Substitutions in an antibody Fv directed at the RYK WIF domain

The starting design is an antibody Fv that sits across several strands and an adjoining loop of the WIF domain of human tyrosine-protein kinase RYK. All structures here are modelled, and every outcome is a prediction drawn from them rather than a measurement.

Target: LYLSEDEVRRLIGLDAELYYVRNDLISHYALSFSLLVPSETNFLHFTWHAKSKVEYKLGFQVDNVLAMDMPQVNISVQGEVPRTLSVFRVELSCTGKVDSEVMILMQLNLTVNSSKNFTVLNFKRRKMC

Starting design: VH: EVQLVESGGGLVQPGGSLKLSCAASGFTFSDYSMNWVRQAPGKGLEWVARIQNKDLNYDTYYADSVKDRFTISRDDSKNTAYLQMNNLKTEDTAVYYCARLPLFPFENEEYWGQGTLVTVSS VL: QTVVTQEPSLTVSPGGTVTLTCGSSTGAVVIKYYTNWVQQKPGQAPRGLIGSTKNRLSGTPARFSGSLLGGKAALTLSGVQPEDEAEYYCLLLLFNGAVFGGGTKLTVL

A model of the two together, with the target as the first chain:
């Protein structure tokens, strides 16, 4: 799970990929970032795949429902992580009613091989509305 | 079997302090936010406070009625949440419940304790 | 200063259908995504029924359903049983706070 070089350049101005999970290792340092999403940026793109059967569940929370609608994704909010390298998109829609910085929490709950054990990844973003 | 057990309730005079505990078992406590909810005698439910887990920096939130008087905390090593209540008023008299509430659509479980009574009276 | 509004009381016959509603002063977006329903019988701890407006929680009987109705959240009981006599609270549950409604007392006659 990572942000592509183009996505990282768009969000923080660096020419690099930002990995949250690489070779089954979680980067808690990368997860600690609360990246700013500029007012003109209404979409986030995440690149992912799994080498084995990994099931996922996605959920969203925002801290100012007057400023921003619930984030939407172009994939099911639950299912199996693709076995091939794939991109999913998160749409961030400001309501236009209130100007505010909105904290977005995306939670990704991962289960390997239908085990009772799961891993929770929390992604924080600050969207300018 | 999931259990939430509140303790520390009792009789206290106005202006006094009391600390409530919520002991959790039967789930991985450190993965979940915890809440305090109170119910005055003959009245409805009132949300009091929330504490997030470690991944969300233990951020805390309070109802306006208790802000600056109450402090929620947790000790993940003891599977316990706490509510420190200072400068208590007679309107704080209630049964205090701890609860694990489902914040995301994929959460299918909600748990409540049986409550502990706090009486603020002269 | 969010106000959550519920009917103070409703009456239904056993086997009947009743719909409880939940409105919010802050608007429809909060209601659409963040509404929970909680049951409380006299002398008992609260019990969760519905999360995220429509999601039936584990152990909630199938006769309970959550939905949207004209800009309000709705809890519908179909085939009401005598043991459904209780107080029902609407809860707006956000990660940075929560607000309960005043509750609806459901009487089964």
């Amino acid at each position: 799970l990572y942000l592509s070089e183009d996505e990282v350049r768009r969000l923080i101005g660096l020419d690099a990929e930002l990995y949250y999970v690489r070779n089954d290792l979680i980067s808690h340092y990368a997860l600690s970032f609360s990246l700013l999403v500029p007012s003109e940026t209404n979409f986030l793109h995440f690149t992912w795949h799994a080498k084995s059967k990994v099931e996922y569940k996605l959920g969203f929370q925002v801290d100012n429902v007057l400023a921003m609608d619930m984030p939407q994704v172009n994939i099911s909010v639950q299912g199996e992580v693709p076995r091939t390298l794939s991109v999913f998109r998160v749409e961030l829609s400001c309501t236009g009613k209130v100007d505010s910085e909105v904290m977005i929490l995306m939670q990704l709950n991962l289960t390997v091989n239908s085990s009772k054990n799961f891993t929770v990844l929390n992604f924080k973003r600050r969207k300018m509305c | 079997e999931v259990q939430l057990v509140e303790s520390g309730g009792g009789l206290v005079q106005p202006g006094g302090s009391l600390k409530l505990s919520c002991a959790a078992s039967g789930f991985t406590f450190s993965d979940y936010s915890m809440n305090w909810v109170r119910q005055a005698p003959g009245k409805g439910l009132e949300w009091v406070a929330r504490i997030q887990n470690k991944d969300l920096n233990y951020d805390t939130y309070y109802a306006d009625s208790v802000k600056d008087r109450f402090t929620i905390s947790r000790d993940d090593s003891k599977n316990t949440a706490y509510l420190q209540m200072n400068n208590l008023k007679t309107e704080d008299t209630a049964v205090y419940y701890c609860a694990r509430l489902p914040l995301f659509p994929f959460e299918n479980e909600e748990y409540w304790g049986q409550g502990t009574l706090v009486t603020v009276s002269s | 200063q969010t106000v959550v509004t519920q009917e103070p009381s409703l009456t239904v016959s056993p086997g009947g259908t009743v719909t409880l509603t939940c409105g919010s002063s802050t608007g429809a977006v909060v209601i659409k995504y963040y509404t929970n329903w909680v049951q409380q019988k006299p002398g008992q701890a609260p019990r969760g029924l519905i999360g995220s407006t429509k999601n039936r929680l584990s152990g909630t009987p199938a006769r309970f359903s959550g939905s949207l109705l004209g800009g309000k959240a709705a809890l519908t009981l179909s085939g009401v049983q005598p043991e459904d006599e209780a107080e029902y609270y609407c809860l707006l549950l956000l990660f940075n706070g929560a607000v309960f409604g005043g509750g609806t007392k459901l009487t089964v006659l």

Binder residues are marked HC (heavy chain) or LC (light chain), and unmarked residues belong to the target. Numbering is sequential along each chain and follows no antibody scheme.

In CDR-H3, HC Phe104 and HC Phe106 lie on the strands around Gly59 and Gln107. CDR-L3 meets Gln61 through Asp63, CDR-L1 covers the loop residues Val65 and Met70, and CDR-H2 reaches Leu105 and Asn122.

The first mutant combines HC L56N, HC F104L and LC Y34E. Originally, HC Leu56 touches Leu105 and Asn122, HC Phe104 covers Gly59 through Gln61, Leu105 and Gln107, and LC Tyr34 meets Gln61, Val65 and Met70. The modelled interface deteriorates sharply, and no reliable pose emerges. Loss of nonpolar surface is a likely cause, though the substitutions cannot be judged separately.

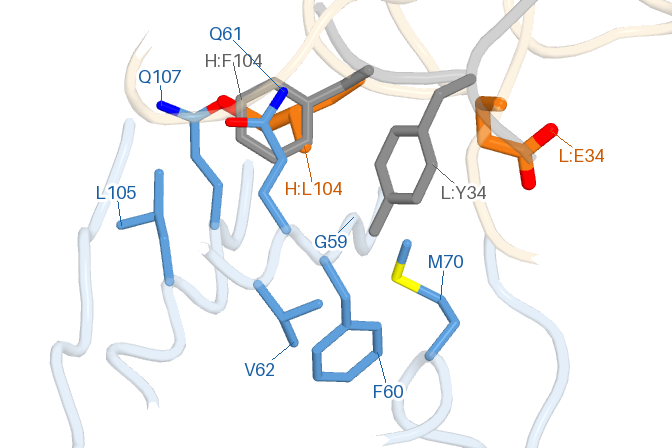
HC F104L and LC Y34E near Gln61, Met70 and Leu105, with old side chains gray, new ones orange and target residues blue. Throughout, dashed lines are the polar contacts of just the one model drawn; some don't hold up in repeat predictions, and the text doesn't count them.

LC N96K replaces a CDR-L3 asparagine that rests against Asp63 and hydrogen-bonds to its backbone. The substitution is predicted to weaken binding. Lysine forms a salt bridge with Asp63, but this apparently fails to repay the loss of the original hydrogen bond and of another between the LC Phe95 backbone and Gln61.

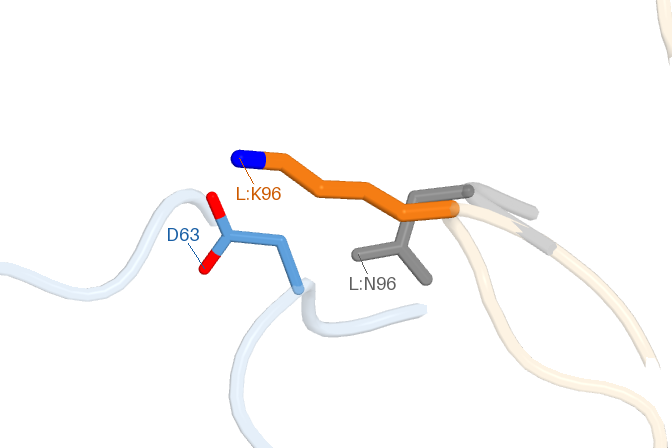
LC N96K beside Asp63.

LC V30M lengthens a CDR-L1 side chain that touches Val65. It is computed to be favorable and is carried forward. Methionine keeps that contact, while LC Val29 also reaches Val65 and HC Leu56 gains Lys124, suggesting a modest resettling of the Fv.

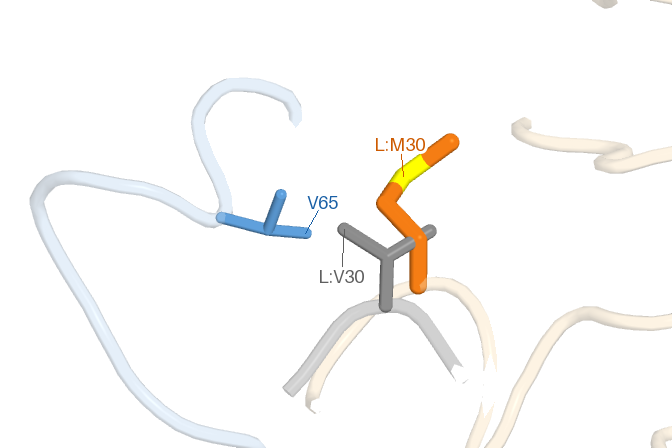
LC V30M beside Val65.

In the same loop, LC Y33I replaces a ring lying against Met70. The predicted result is much weaker binding than in the best design so far. Isoleucine contacts Val65 instead, and LC Met30 loses its place there. A short, branched side chain probably cannot cover Met70, and a new salt bridge from LC Lys32 to Asp69 does not compensate.

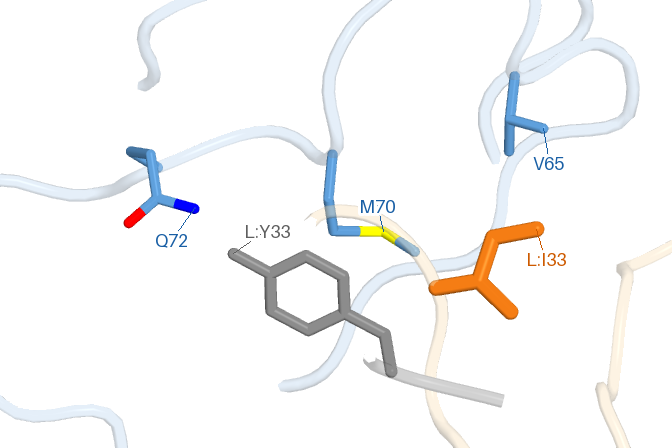
LC Y33I with Val65, Met70 and Gln72.

The next mutant joins LC Y33I to LC Y34N and LC F95V. Between them, the tyrosines cover Gln61, Val65 and Met70, while the CDR-L3 phenylalanine contacts Gln61 through Asp63 and Met103. The combination is computed to be highly unfavorable. The Fv cannot be placed with confidence, plausibly because so much aromatic packing disappears at once.

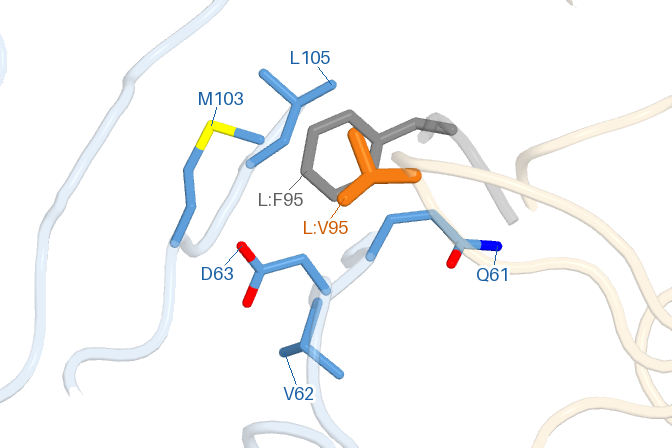
LC F95V among Gln61, Val62, Asp63 and Met103.

HC D55E, HC L103M and HC F106Y are tested together. HC Asp55 in CDR-H2 grazes Val120 and Asn122, the HC Leu103 backbone hydrogen-bonds to Gln61, and HC Phe106 touches Lys57, Leu58 and Gln107. This set is predicted to be harmful. Glutamate hydrogen-bonds to Asn122, tyrosine does so to Gln107, and methionine retains the backbone bond. Packing lost elsewhere, including that of HC Phe104 on Leu105, may outweigh these polar gains.

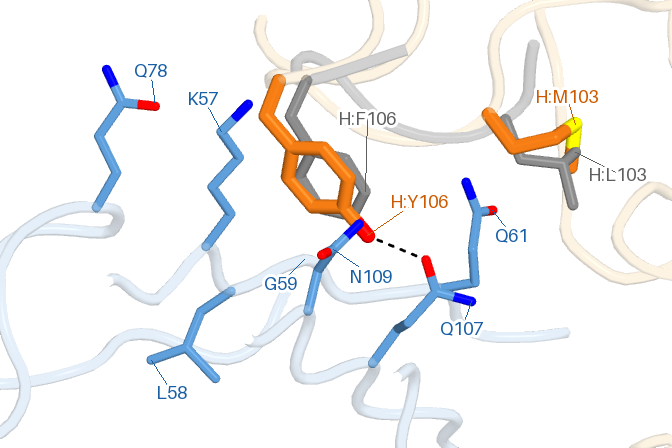
HC F106Y and HC L103M near Lys57, Gln61, Gln107 and Asn109.

Another mutant carries HC P105Y in CDR-H3 with LC V29E and LC I31D in CDR-L1. Of the old residues, only LC Val29 has a steady partner, Val65. The modelled interface improves, and this becomes the best design so far. The tyrosine lies against Val77 and hydrogen-bonds to its backbone, whereas neither acidic residue makes a lasting contact. Elsewhere, the LC Gly27 backbone bonds to Lys97 and LC Lys32 pairs with Asp69, so the benefit could come from either chain.

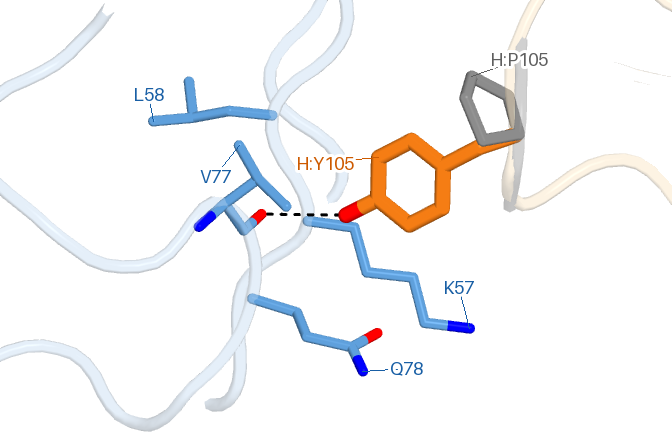
HC P105Y with Lys57, Leu58, Val77 and Gln78.

LC M30I alters a residue that now has no steady contact with the target. It is predicted to be harmless but brings no gain, so methionine stays. Isoleucine also remains out of steady contact, which probably explains the tolerance.

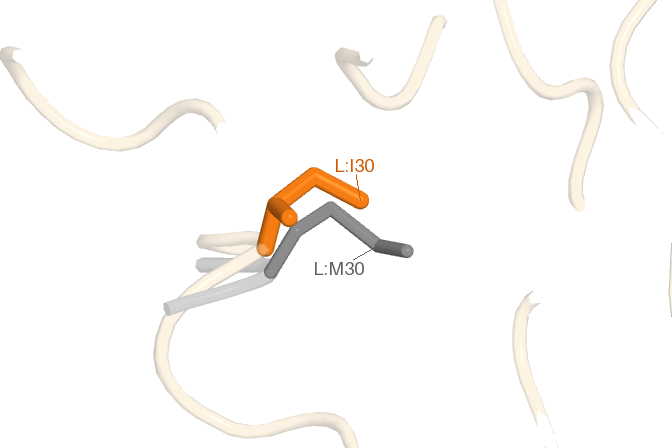
LC M30I, with no target residue close enough to be drawn.

HC F104I exchanges the ring covering Gly59 through Gln61, Leu105 and Gln107 for a branched aliphatic group. The change is computed to be unfavorable. Isoleucine retains these partners except Leu105, suggesting that a broad, flat ring fits the surface over Gly59 better.

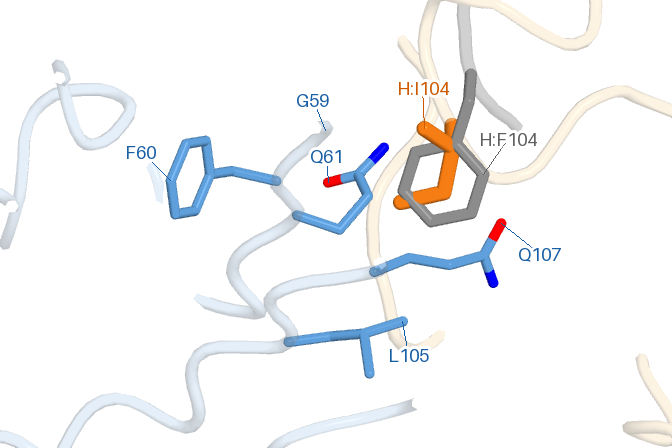
HC F104I over Gly59, Phe60, Gln61, Leu105 and Gln107.

LC G27E adds a side chain to the CDR-L1 glycine whose backbone hydrogen-bonds to Lys97. The modelled interface deteriorates slightly. Glutamate only brushes Leu66 and Lys97, forming no salt bridge, and LC Tyr33 loses its hydrogen bonds to the Val65 and Met68 backbones. Glycine may permit a loop shape that glutamate disturbs.

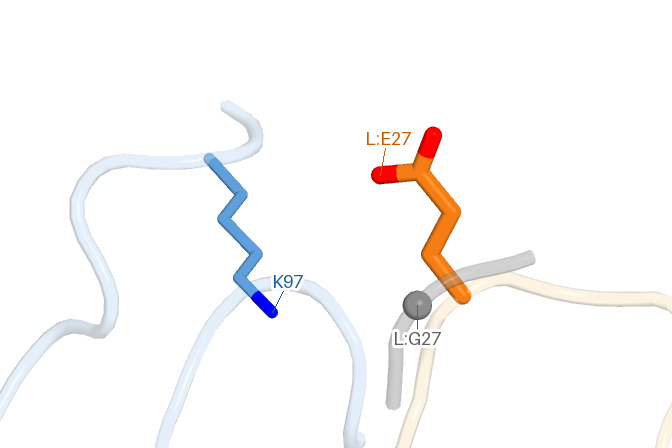
LC G27E near Lys97.

HC F104H is next combined with LC T26I and LC Y33M. HC Phe104 covers the strands around Gly59, LC Thr26 grazes Leu66, and LC Tyr33 contacts Val65, Asp69 and Met70 while bonding to that loop's backbone. Binding is predicted to weaken greatly, and no dependable pose is found. Replacing both large rings is a likely cause, consistent with the earlier single substitutions at those positions.

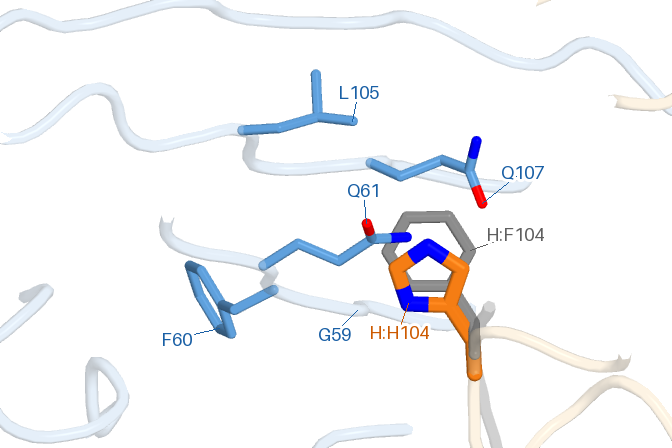
HC F104H with Gly59, Gln61, Leu105 and Gln107.

LC K32W replaces the CDR-L1 lysine that forms a salt bridge with Asp69. The substitution is predicted to be helpful and is kept. Tryptophan itself finds no steady partner, but LC Glu29 now pairs with Lys97, and LC Met30 settles against Val65 and Leu66. The benefit therefore seems indirect, arising from a rearranged loop.

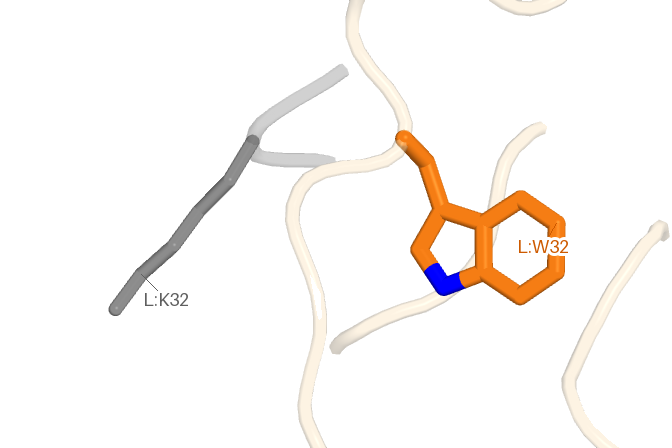
LC K32W, with the old binder laid onto the new pose and no target residue close enough to be drawn.

A further mutant contains HC F104S, HC Y105M and LC F95V. The old rings contact, respectively, the patch around Gly59, Val77, and a surface made of Gln61, Val62, Met103 and Leu105. The computed effect is strongly unfavorable. No trustworthy pose remains, presumably because both CDR3 loops lose packing together.

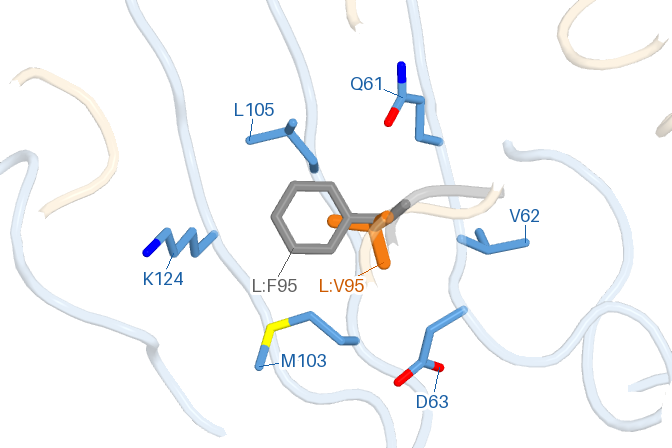
LC F95V near Gln61, Val62, Met103 and Leu105.

HC Y105F removes only the hydroxyl from the tyrosine that touches Val77 and bonds to its backbone. This is predicted to be very harmful, and the placement of the Fv becomes uncertain. The hydrogen bond appears to be an important anchor in this design, although the starting design adopts a pose with proline here.

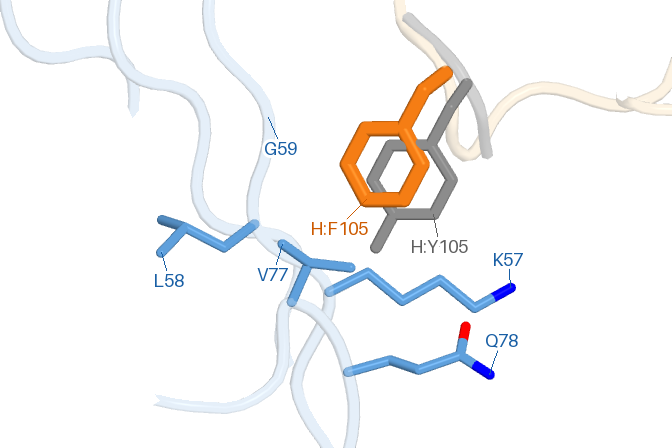
HC Y105F with Lys57, Leu58, Val77 and Gln78.

LC N96S shortens the asparagine, which at this stage touches Asp63 without a hydrogen bond. The modelled interface is about as good as before, and asparagine is retained. Serine scarcely reaches Asp63, but LC Leu94 and LC Phe95 move against it and may make up the difference.

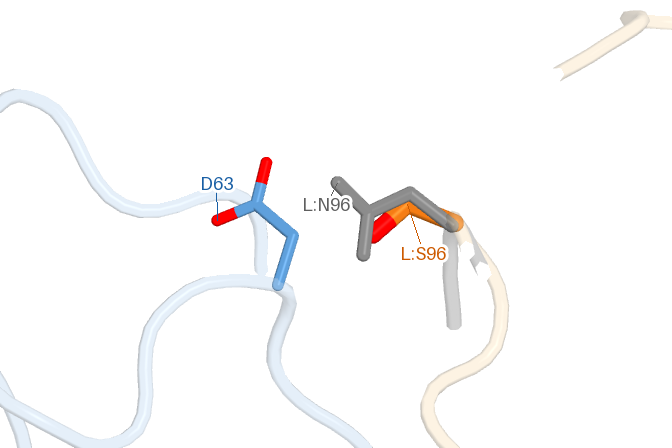
LC N96S beside Asp63.

LC A28L enlarges a CDR-L1 residue that lightly touches Leu66. It is computed to be neutral and is not adopted. Leucine packs against Leu66, and the LC Glu29 backbone bonds to Lys97; the contacts do not explain why no benefit follows.

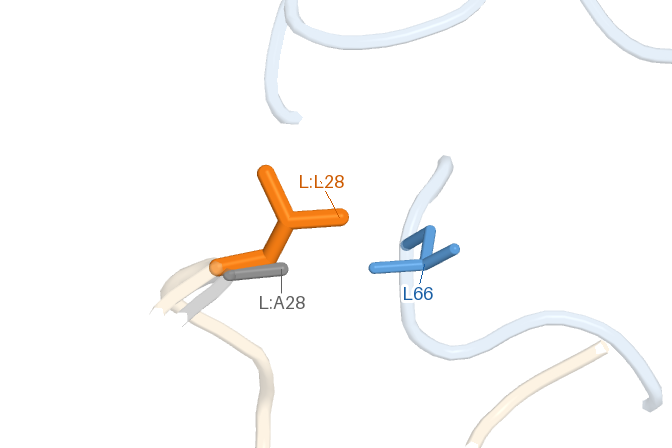
LC A28L beside Leu66.

The best design overall carries HC P105Y with LC V29E, LC V30M, LC I31D and LC K32W. Its interface is modelled with confidence, and it is predicted to bind far better than the starting design.

Final design: VH: EVQLVESGGGLVQPGGSLKLSCAASGFTFSDYSMNWVRQAPGKGLEWVARIQNKDLNYDTYYADSVKDRFTISRDDSKNTAYLQMNNLKTEDTAVYYCARLPLFYFENEEYWGQGTLVTVSS VL: QTVVTQEPSLTVSPGGTVTLTCGSSTGAEMDWYYTNWVQQKPGQAPRGLIGSTKNRLSGTPARFSGSLLGGKAALTLSGVQPEDEAEYYCLLLLFNGAVFGGGTKLTVL

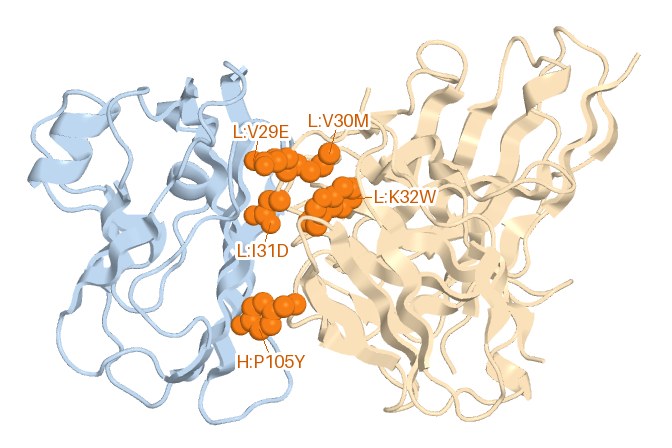
The final complex, with the target pale blue, the binder pale orange and side chains that differ from the start as orange spheres.

For this target, the predictions favor aromatic cover of the strands around Gly59 and Gln61, supported by hydrogen bonds from the binder backbone to Gln61. Single substitutions support phenylalanine at HC 104, tyrosine at HC 105 with its hydroxyl reaching the Val77 backbone, and tyrosine at LC 33 against Met70. HC Leu56, HC Phe106, LC Tyr34 and LC Phe95 also carry the modelled interface, although they are changed only in combinations.

At the edge, the predictions favor a CDR-L1 that presents methionine to Val65 and Leu66 and glutamate to Lys97, an arrangement seen with tryptophan at LC 32. LC 28 tolerates leucine and LC 96 tolerates serine. The changes they disfavor are shrinking the central rings, removing the HC Tyr105 hydroxyl, and trading an existing hydrogen bond for a charged side chain, as at LC 96 and, more mildly, LC 27.